User: The target is a histidine kinase from Sporomusaceae, possibly just one domain of it: MINDVQDVKDVAKEKSRQLNCEIDKELKLQERLNRIAHDLRDAVDMTIEMRQQSPQSKGEVTRLWENFLGQFLGYIKHRSKESKDNLLSGISWTRMKLF
The starting design is an 82-residue minibinder: EEEEEEEEEEIIILAELVRQLFRQLLQQYLERAYERYRRAGPGNEEARRKLEQAEDAVADLLRAINRAIRRFKAEELKKKKQ

A model of the two together, with the target as the first chain:
């Protein structure tokens, strides 16, 4: 049956396309995470420079980091409850290379 | 009751995971700073000063992370008691 052969080819093509889509999504996420890591490194560099140029700004710079971390924690908690999934569970921080 | 205890544990676990993430970030930053200092060689006063500045900043940031974590946990526990 010619239709049977074509059906097998259609299923295989769809599975290959789905796998490529998943790989593409993973690569885009990795690229985004790389940019975030770069920005975090830049933020630490800026923190050091601000503290050097204006030692009296140490408290203000620290508060900026505290506010950022608080907002990040709140967002992850909110999204984790929305998705009913602990978004950070299973992550190995020891294996994470940010720089 | 059982749901409250489980959600409280999730909040604590989430806060600890985020703390470990930024602790690892700062540790890796310091490791790179130490490598730059080691490559500059002994006697390079500018490299030593840059390393000390990085150590000071990282120490302050670690304290900021701990403060943010404590504040987050306190606020979440306060919400649950109301």
């Amino acid at each position: 049956m010619i239709n049977d052969v074509q059906d097998v080819k259609d299923v295989a093509k769809e599975k290959s396309r789905q796998l490529n889509c998943e790989i593409d999504k993973e690569l885009k996420l990795q690229e985004r995470l790389n940019r975030i890591a770069h920005d975090l490194r830049d933020a630490v560099d800026m923190t050091i420079e601000m503290r050097q140029q204006s030692p009296q700004s140490k408290g203000e710079v620290t508060r900026l980091w505290e506010n950022f971390l608080g907002q990040f924690l709140g967002y992850i908690k909110h999204r984790s409850k929305e998705s009913k999934d602990n978004l950070l569970s299973g992550i190995s921080w020891t294996r994470m290379k940010l720089f | 009751e059982e749901e409250e205890e489980e959600e409280e544990e999730e909040i604590i676990i989430l806060a600890e995971l985020v703390r470990q993430l930024f602790r690892q970030l700062l540790q890796q930053y310091l490791e790179r700073a130490y490598e730059r200092y080691r490559r500059a060689g002994p006697g390079n006063e500018e490299a030593r000063r840059k390393l000390e500045q990085a150590e000071d900043a990282v120490a302050d940031l670690l304290r900021a992370i701990n403060r943010a974590i404590r504040r987050f946990k306190a606020e979440e526990l306060k919400k649950k008691k109301q």
Where does it sit?

Model: Its two helices cover a hydrophobic patch that includes target L40, V44, L69, F72, L73, W93, L98 and F99, with target R51, E66 and K77 offering charged partners. All structures and binding effects here are computed, not measured. Each step mutates the incumbent, the best binder so far, and is compared with it.

User: Would you keep A15F+I65V or drop it?

Model: Drop it; predicted binding suffers. Binder A15 only grazes target L73, while binder I65 rests on target L69. The variant has no reliable pose, so crowding by the new phenylalanine is only a guess.

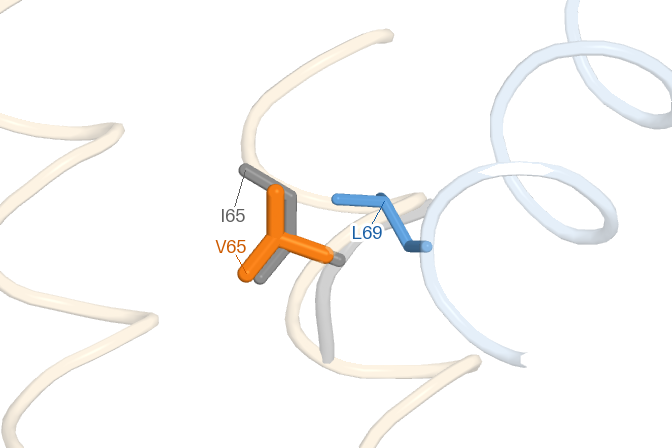
I65V beside target L69, with the old side chain gray, the new one orange and target residues blue. Throughout, dashed lines are the polar contacts of just the one model drawn; only those that persist from model to model count as bonds in the text.

User: Is L17Y+L25V+R32K+E76D likely to hurt the interaction?

Model: Yes, it is predicted to, and the placement becomes uncertain. In the incumbent, L17 meets target L88 and W93, L25 and R32 share target F99, and E76 forms a salt bridge with target K77. Shorter side chains may fall short of their partners, but no mutation is isolated.

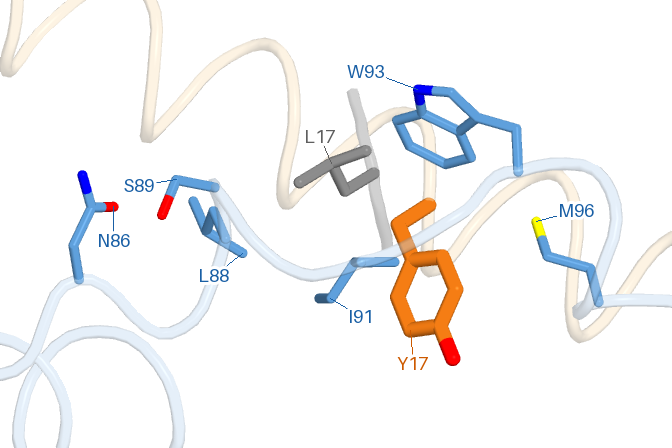
L17Y near target L88, W93 and M96.

User: Can I order L17G+I65V without worrying about losing binding?

Model: By the prediction, yes; binding should improve, and this becomes the incumbent. Glycine gives up the leucine's packing on target L88 and W93 and its backbone hydrogen bond to W93, while binder V65 still reaches target L69. These contacts don't explain the gain, though they suggest position 17 needs no bulk.

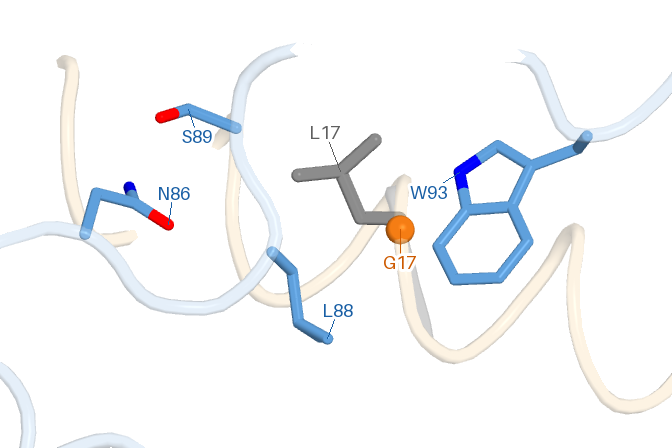
L17G near target L88 and W93.

User: Does E10K+V18T+A57L+E76R hold on to the target more tightly?

Model: Seemingly not; its predicted grip loosens sharply, with no dependable pose. Threonine brings a hydroxyl where binder V18 meets target F72 and L73, and arginine replaces the acid paired with target K77. Either could be costly, as could the changes at binder 10 and 57.

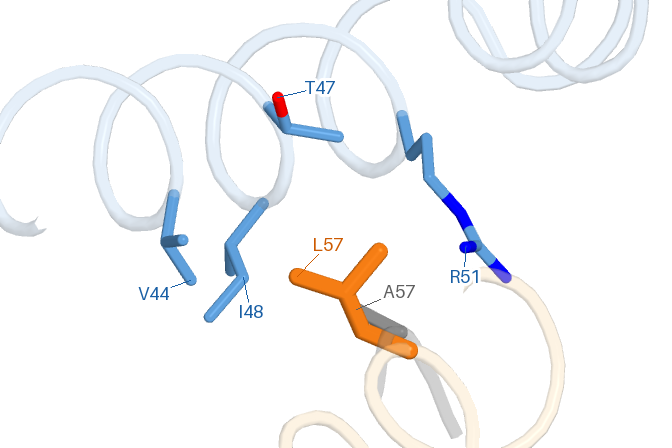
A57L near target V44, I48 and R51.

User: Keep or drop Q20K+Y29F+R32I+R67E?

Model: Drop it; modelled binding suffers badly, and no convincing complex emerges. Y29F removes the hydroxyl that hydrogen-bonds to target D45, and R67E turns a salt bridge with target E66 into a likely repulsion. Both are plausible causes, but neither can be separated from the other mutations.

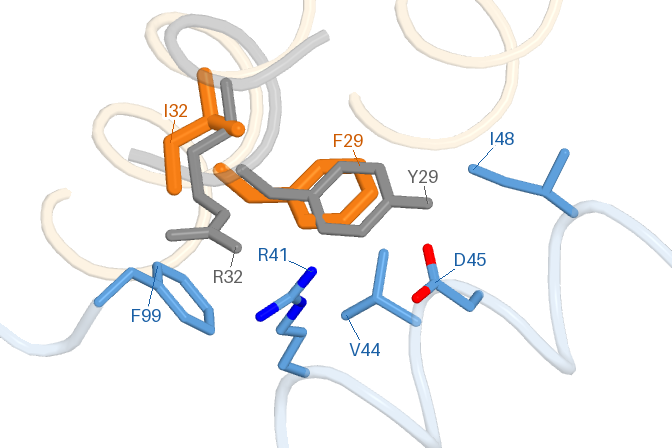
Y29F+R32I near target R41, D45, I48 and F99.

User: Would L21E harm the interaction?

Model: Yes, the predicted harm is large, and the binder no longer docks with any certainty. Binder L21 lies against target F72, W93 and L98. Burying a carboxylate among these hydrophobic groups probably costs its hydration and offers little in return.

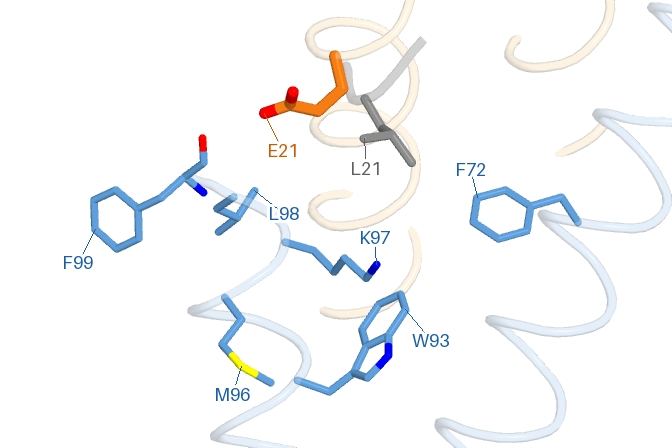
L21E among target F72, W93 and L98.

User: Can I order Q53A without losing binding?

Model: Yes, binding is expected to improve, and Q53A joins the incumbent. Both glutamine and alanine touch target Q52, so the contacts give no clear reason. Alanine's preference for helices might contribute.

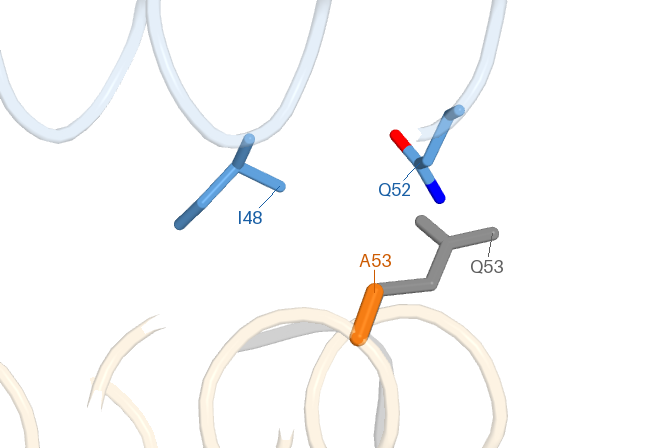
Q53A beside target I48 and Q52.

User: Does R32M+F72I grip more tightly?

Model: Seemingly not; the computed grip is much looser. Methionine removes a positive charge near target R41, but also the hydrogen bond to the backbone of target F99. At binder 72, isoleucine keeps target L73 but loses target K77. The ring may be needed to span both, though the two mutations aren't separated.

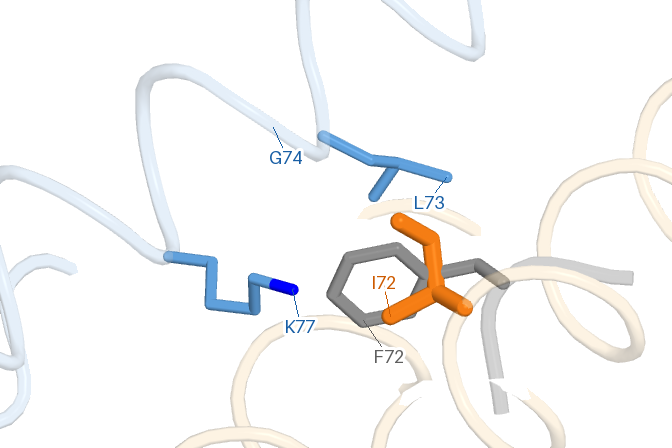
F72I near target L73 and K77.

User: Would you keep L14I+L21F+F22A+L25F?

Model: Keep it; predicted binding improves, making it the incumbent. Binder F21 trades target F72 and F99 for L40, M96 and L98, retaining W93. Binder F25 adds target R41, V44 and L98 to L40 and F99, and binder I14 picks up target L88. Binder A22 gives up the old ring's packing on target L40, F68, L69 and F72. The new rings plausibly fill the hydrophobic surface better, but the credit belongs to the set.

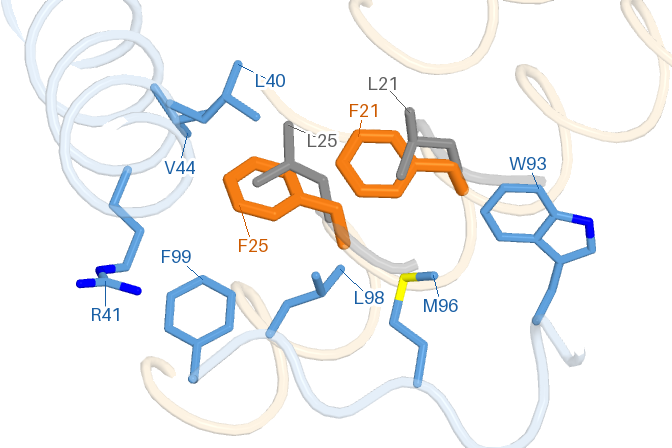
L21F+L25F among target L40, V44, W93, L98 and F99.

User: Is V18L+A57E likely to hurt?

Model: Yes, severely in the prediction, which finds no trustworthy pose. Binder V18 fits against target F72 and L73, where leucine may be too long. Binder A57 sits against target R51, and although glutamate could in principle pair with it, there may be too little room.

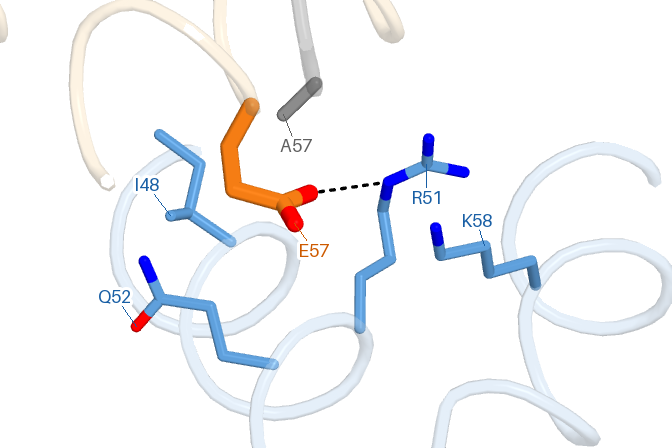
A57E near target I48, R51 and K58.

User: Is R32P safe to order, as far as binding goes?

Model: Yes, predicted binding holds steady, though without a gain the incumbent stays. Binder 32 loses its contact with target F99, and binder Q28 loses its packing on target K97 and L98. Proline usually strains a helix, so the tolerance suggests this position is now peripheral.

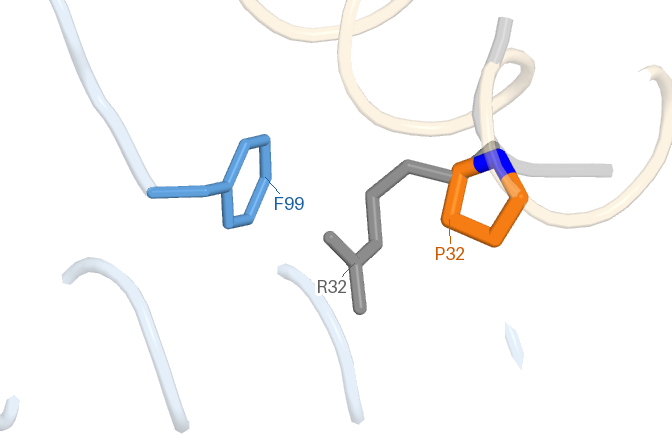
R32P beside target F99.

User: Does E10Q+F21M+A57I+L61V hold on more tightly?

Model: Seemingly not; the modelled grip weakens greatly and the pose is unresolved. The set removes binder E10's salt bridge to target K77, takes away the ring at 21, enlarges 57 and shortens L61, which reaches target V44 and W65. Any of these could matter.

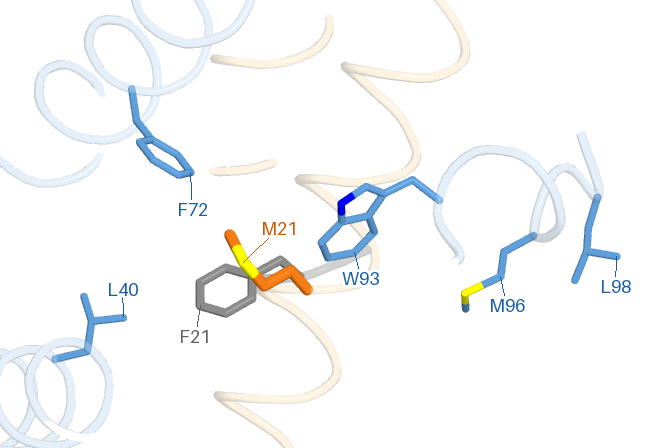
F21M among target L40, W93, M96 and L98.

User: Keep or drop F21I+D60E?

Model: Drop it; computed binding suffers. Isoleucine loses target L40 and W93 and only brushes L88, M96 and L98. Binder E60 touches target R51 and T62 but lacks the aspartate's salt bridge to R51. Each conserves the general chemistry yet seems to fit less well, and their shares of the loss are unknown.

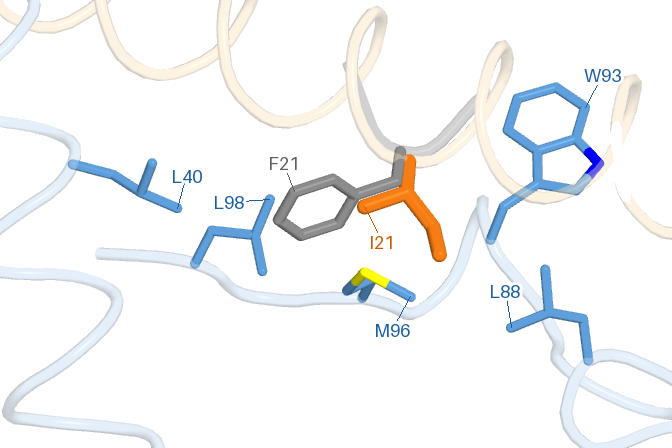
F21I near target L40, W93, M96 and L98.

User: Would I69V hurt the interaction?

Model: No, the predicted interaction stays about the same, and the incumbent stands. Binder I69 leans on target L73, which the shorter valine scarcely reaches, so that contact appears to contribute little.

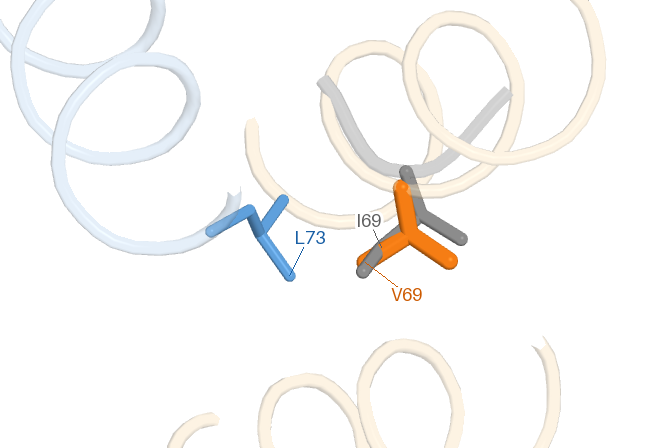
I69V beside target L73.

User: Can I order E10Q+A15L+F21A+A57I without risking binding?

Model: No, binding is predicted to drop steeply. Binder L15 gains packing on target L73, and binder I57 spreads over target V44, T47, I48 and R51. However, binder A21 retains only target W93, and binder E7 and position 10 lose their salt bridges to target K77. Added contacts elsewhere apparently don't make up for the missing ring and charge pairs.

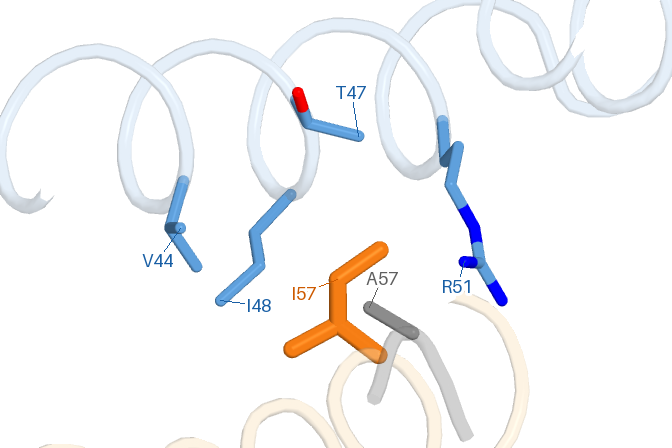
A57I against target V44, T47, I48 and R51.

User: Does I14Y tighten the grip?

Model: Seemingly not; the predicted grip loosens. Tyrosine leaves target I76 and L88 for the more polar S80 and N86, keeping K77. Binder E7 and I11 also lose target K77. The ring probably doesn't fit where a compact aliphatic side chain does.

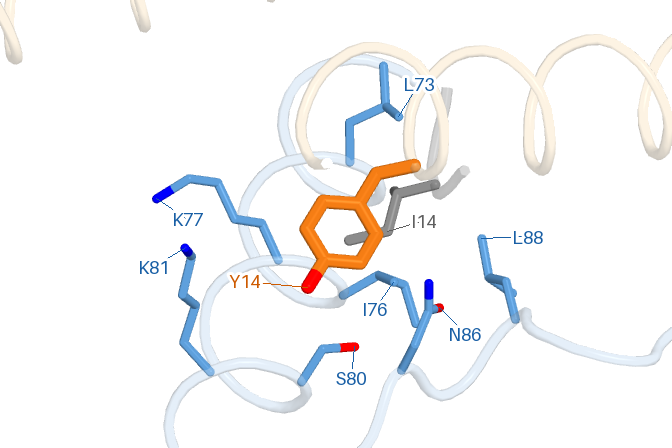
I14Y near target I76, K77, S80, N86 and L88.

User: Would you keep A53Q?

Model: Either way; predicted binding hardly shifts, so the incumbent retains alanine. Both residues touch target Q52. Since this reverses an earlier gain at no clear cost, alanine's advantage may depend on the rest of the design.

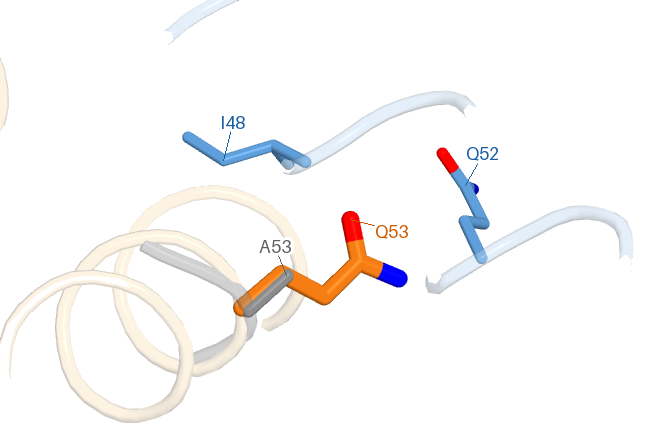
A53Q beside target I48 and Q52.

User: Is F25L+V65I likely to hurt?

Model: Yes, the prediction is far worse. Binder L25 keeps target L40, L98 and F99 but loses R41 and V44, and binder L61 also slips off target V44. Binder 65 touches target L69 with either side chain. That points toward the ring at 25, although this double reversion doesn't isolate it.

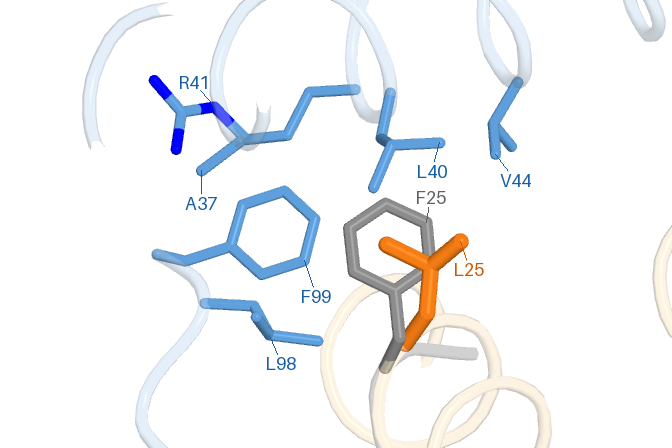
F25L among target L40, R41, V44, L98 and F99.

User: Which design comes out best overall?

Model: The one carrying L14I+L17G+L21F+F22A+L25F+Q53A+I65V. Its predicted binding is far better than the start's, and its modelled interface is confident.

Its sequence is: EEEEEEEEEEIIIIAEGVRQFARQFLQQYLERAYERYRRAGPGNEEARRKLEAAEDAVADLLRAVNRAIRRFKAEELKKKKQ

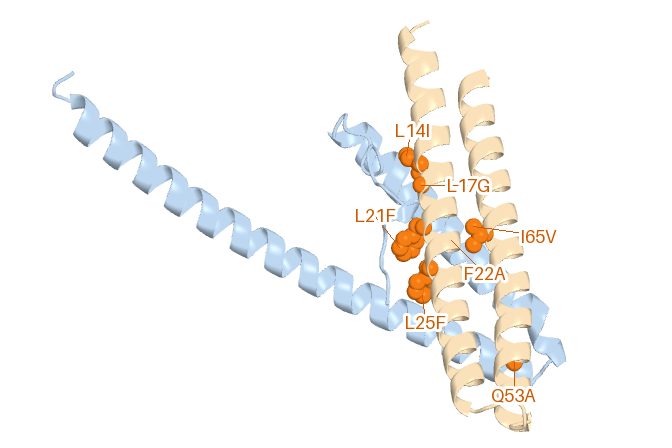
The final complex, with the target pale blue, the binder pale orange and side chains that differ from the start as orange spheres.

User: What does this target want from a binder?

Model: The predictions favor a hydrophobic core with phenylalanines at binder 21 and 25, together covering target L40, V44, W93, M96, L98 and F99. Binder 14 suits a compact aliphatic residue against target I76 and L88. The best design also keeps V18 on target F72 and L73, L61 on target V44 and W65, and binder F72 on target L73 and K77, though these change only in combinations.

Around that core, the predictions favor keeping complementary partners: binder E7, E10 and E76 for target K77, D56 and D60 for target R51, R67 and R71 for target E66, and Y29 for target D45. Binder 17 and 22 can be small, while 32, 53 and 69 show some tolerance.

The clearest things to avoid are a negative charge at binder 21 and tyrosine at 14. Sets that replace either core ring, enlarge A57 or reverse a paired charge also lose predicted binding, with the individual causes less certain.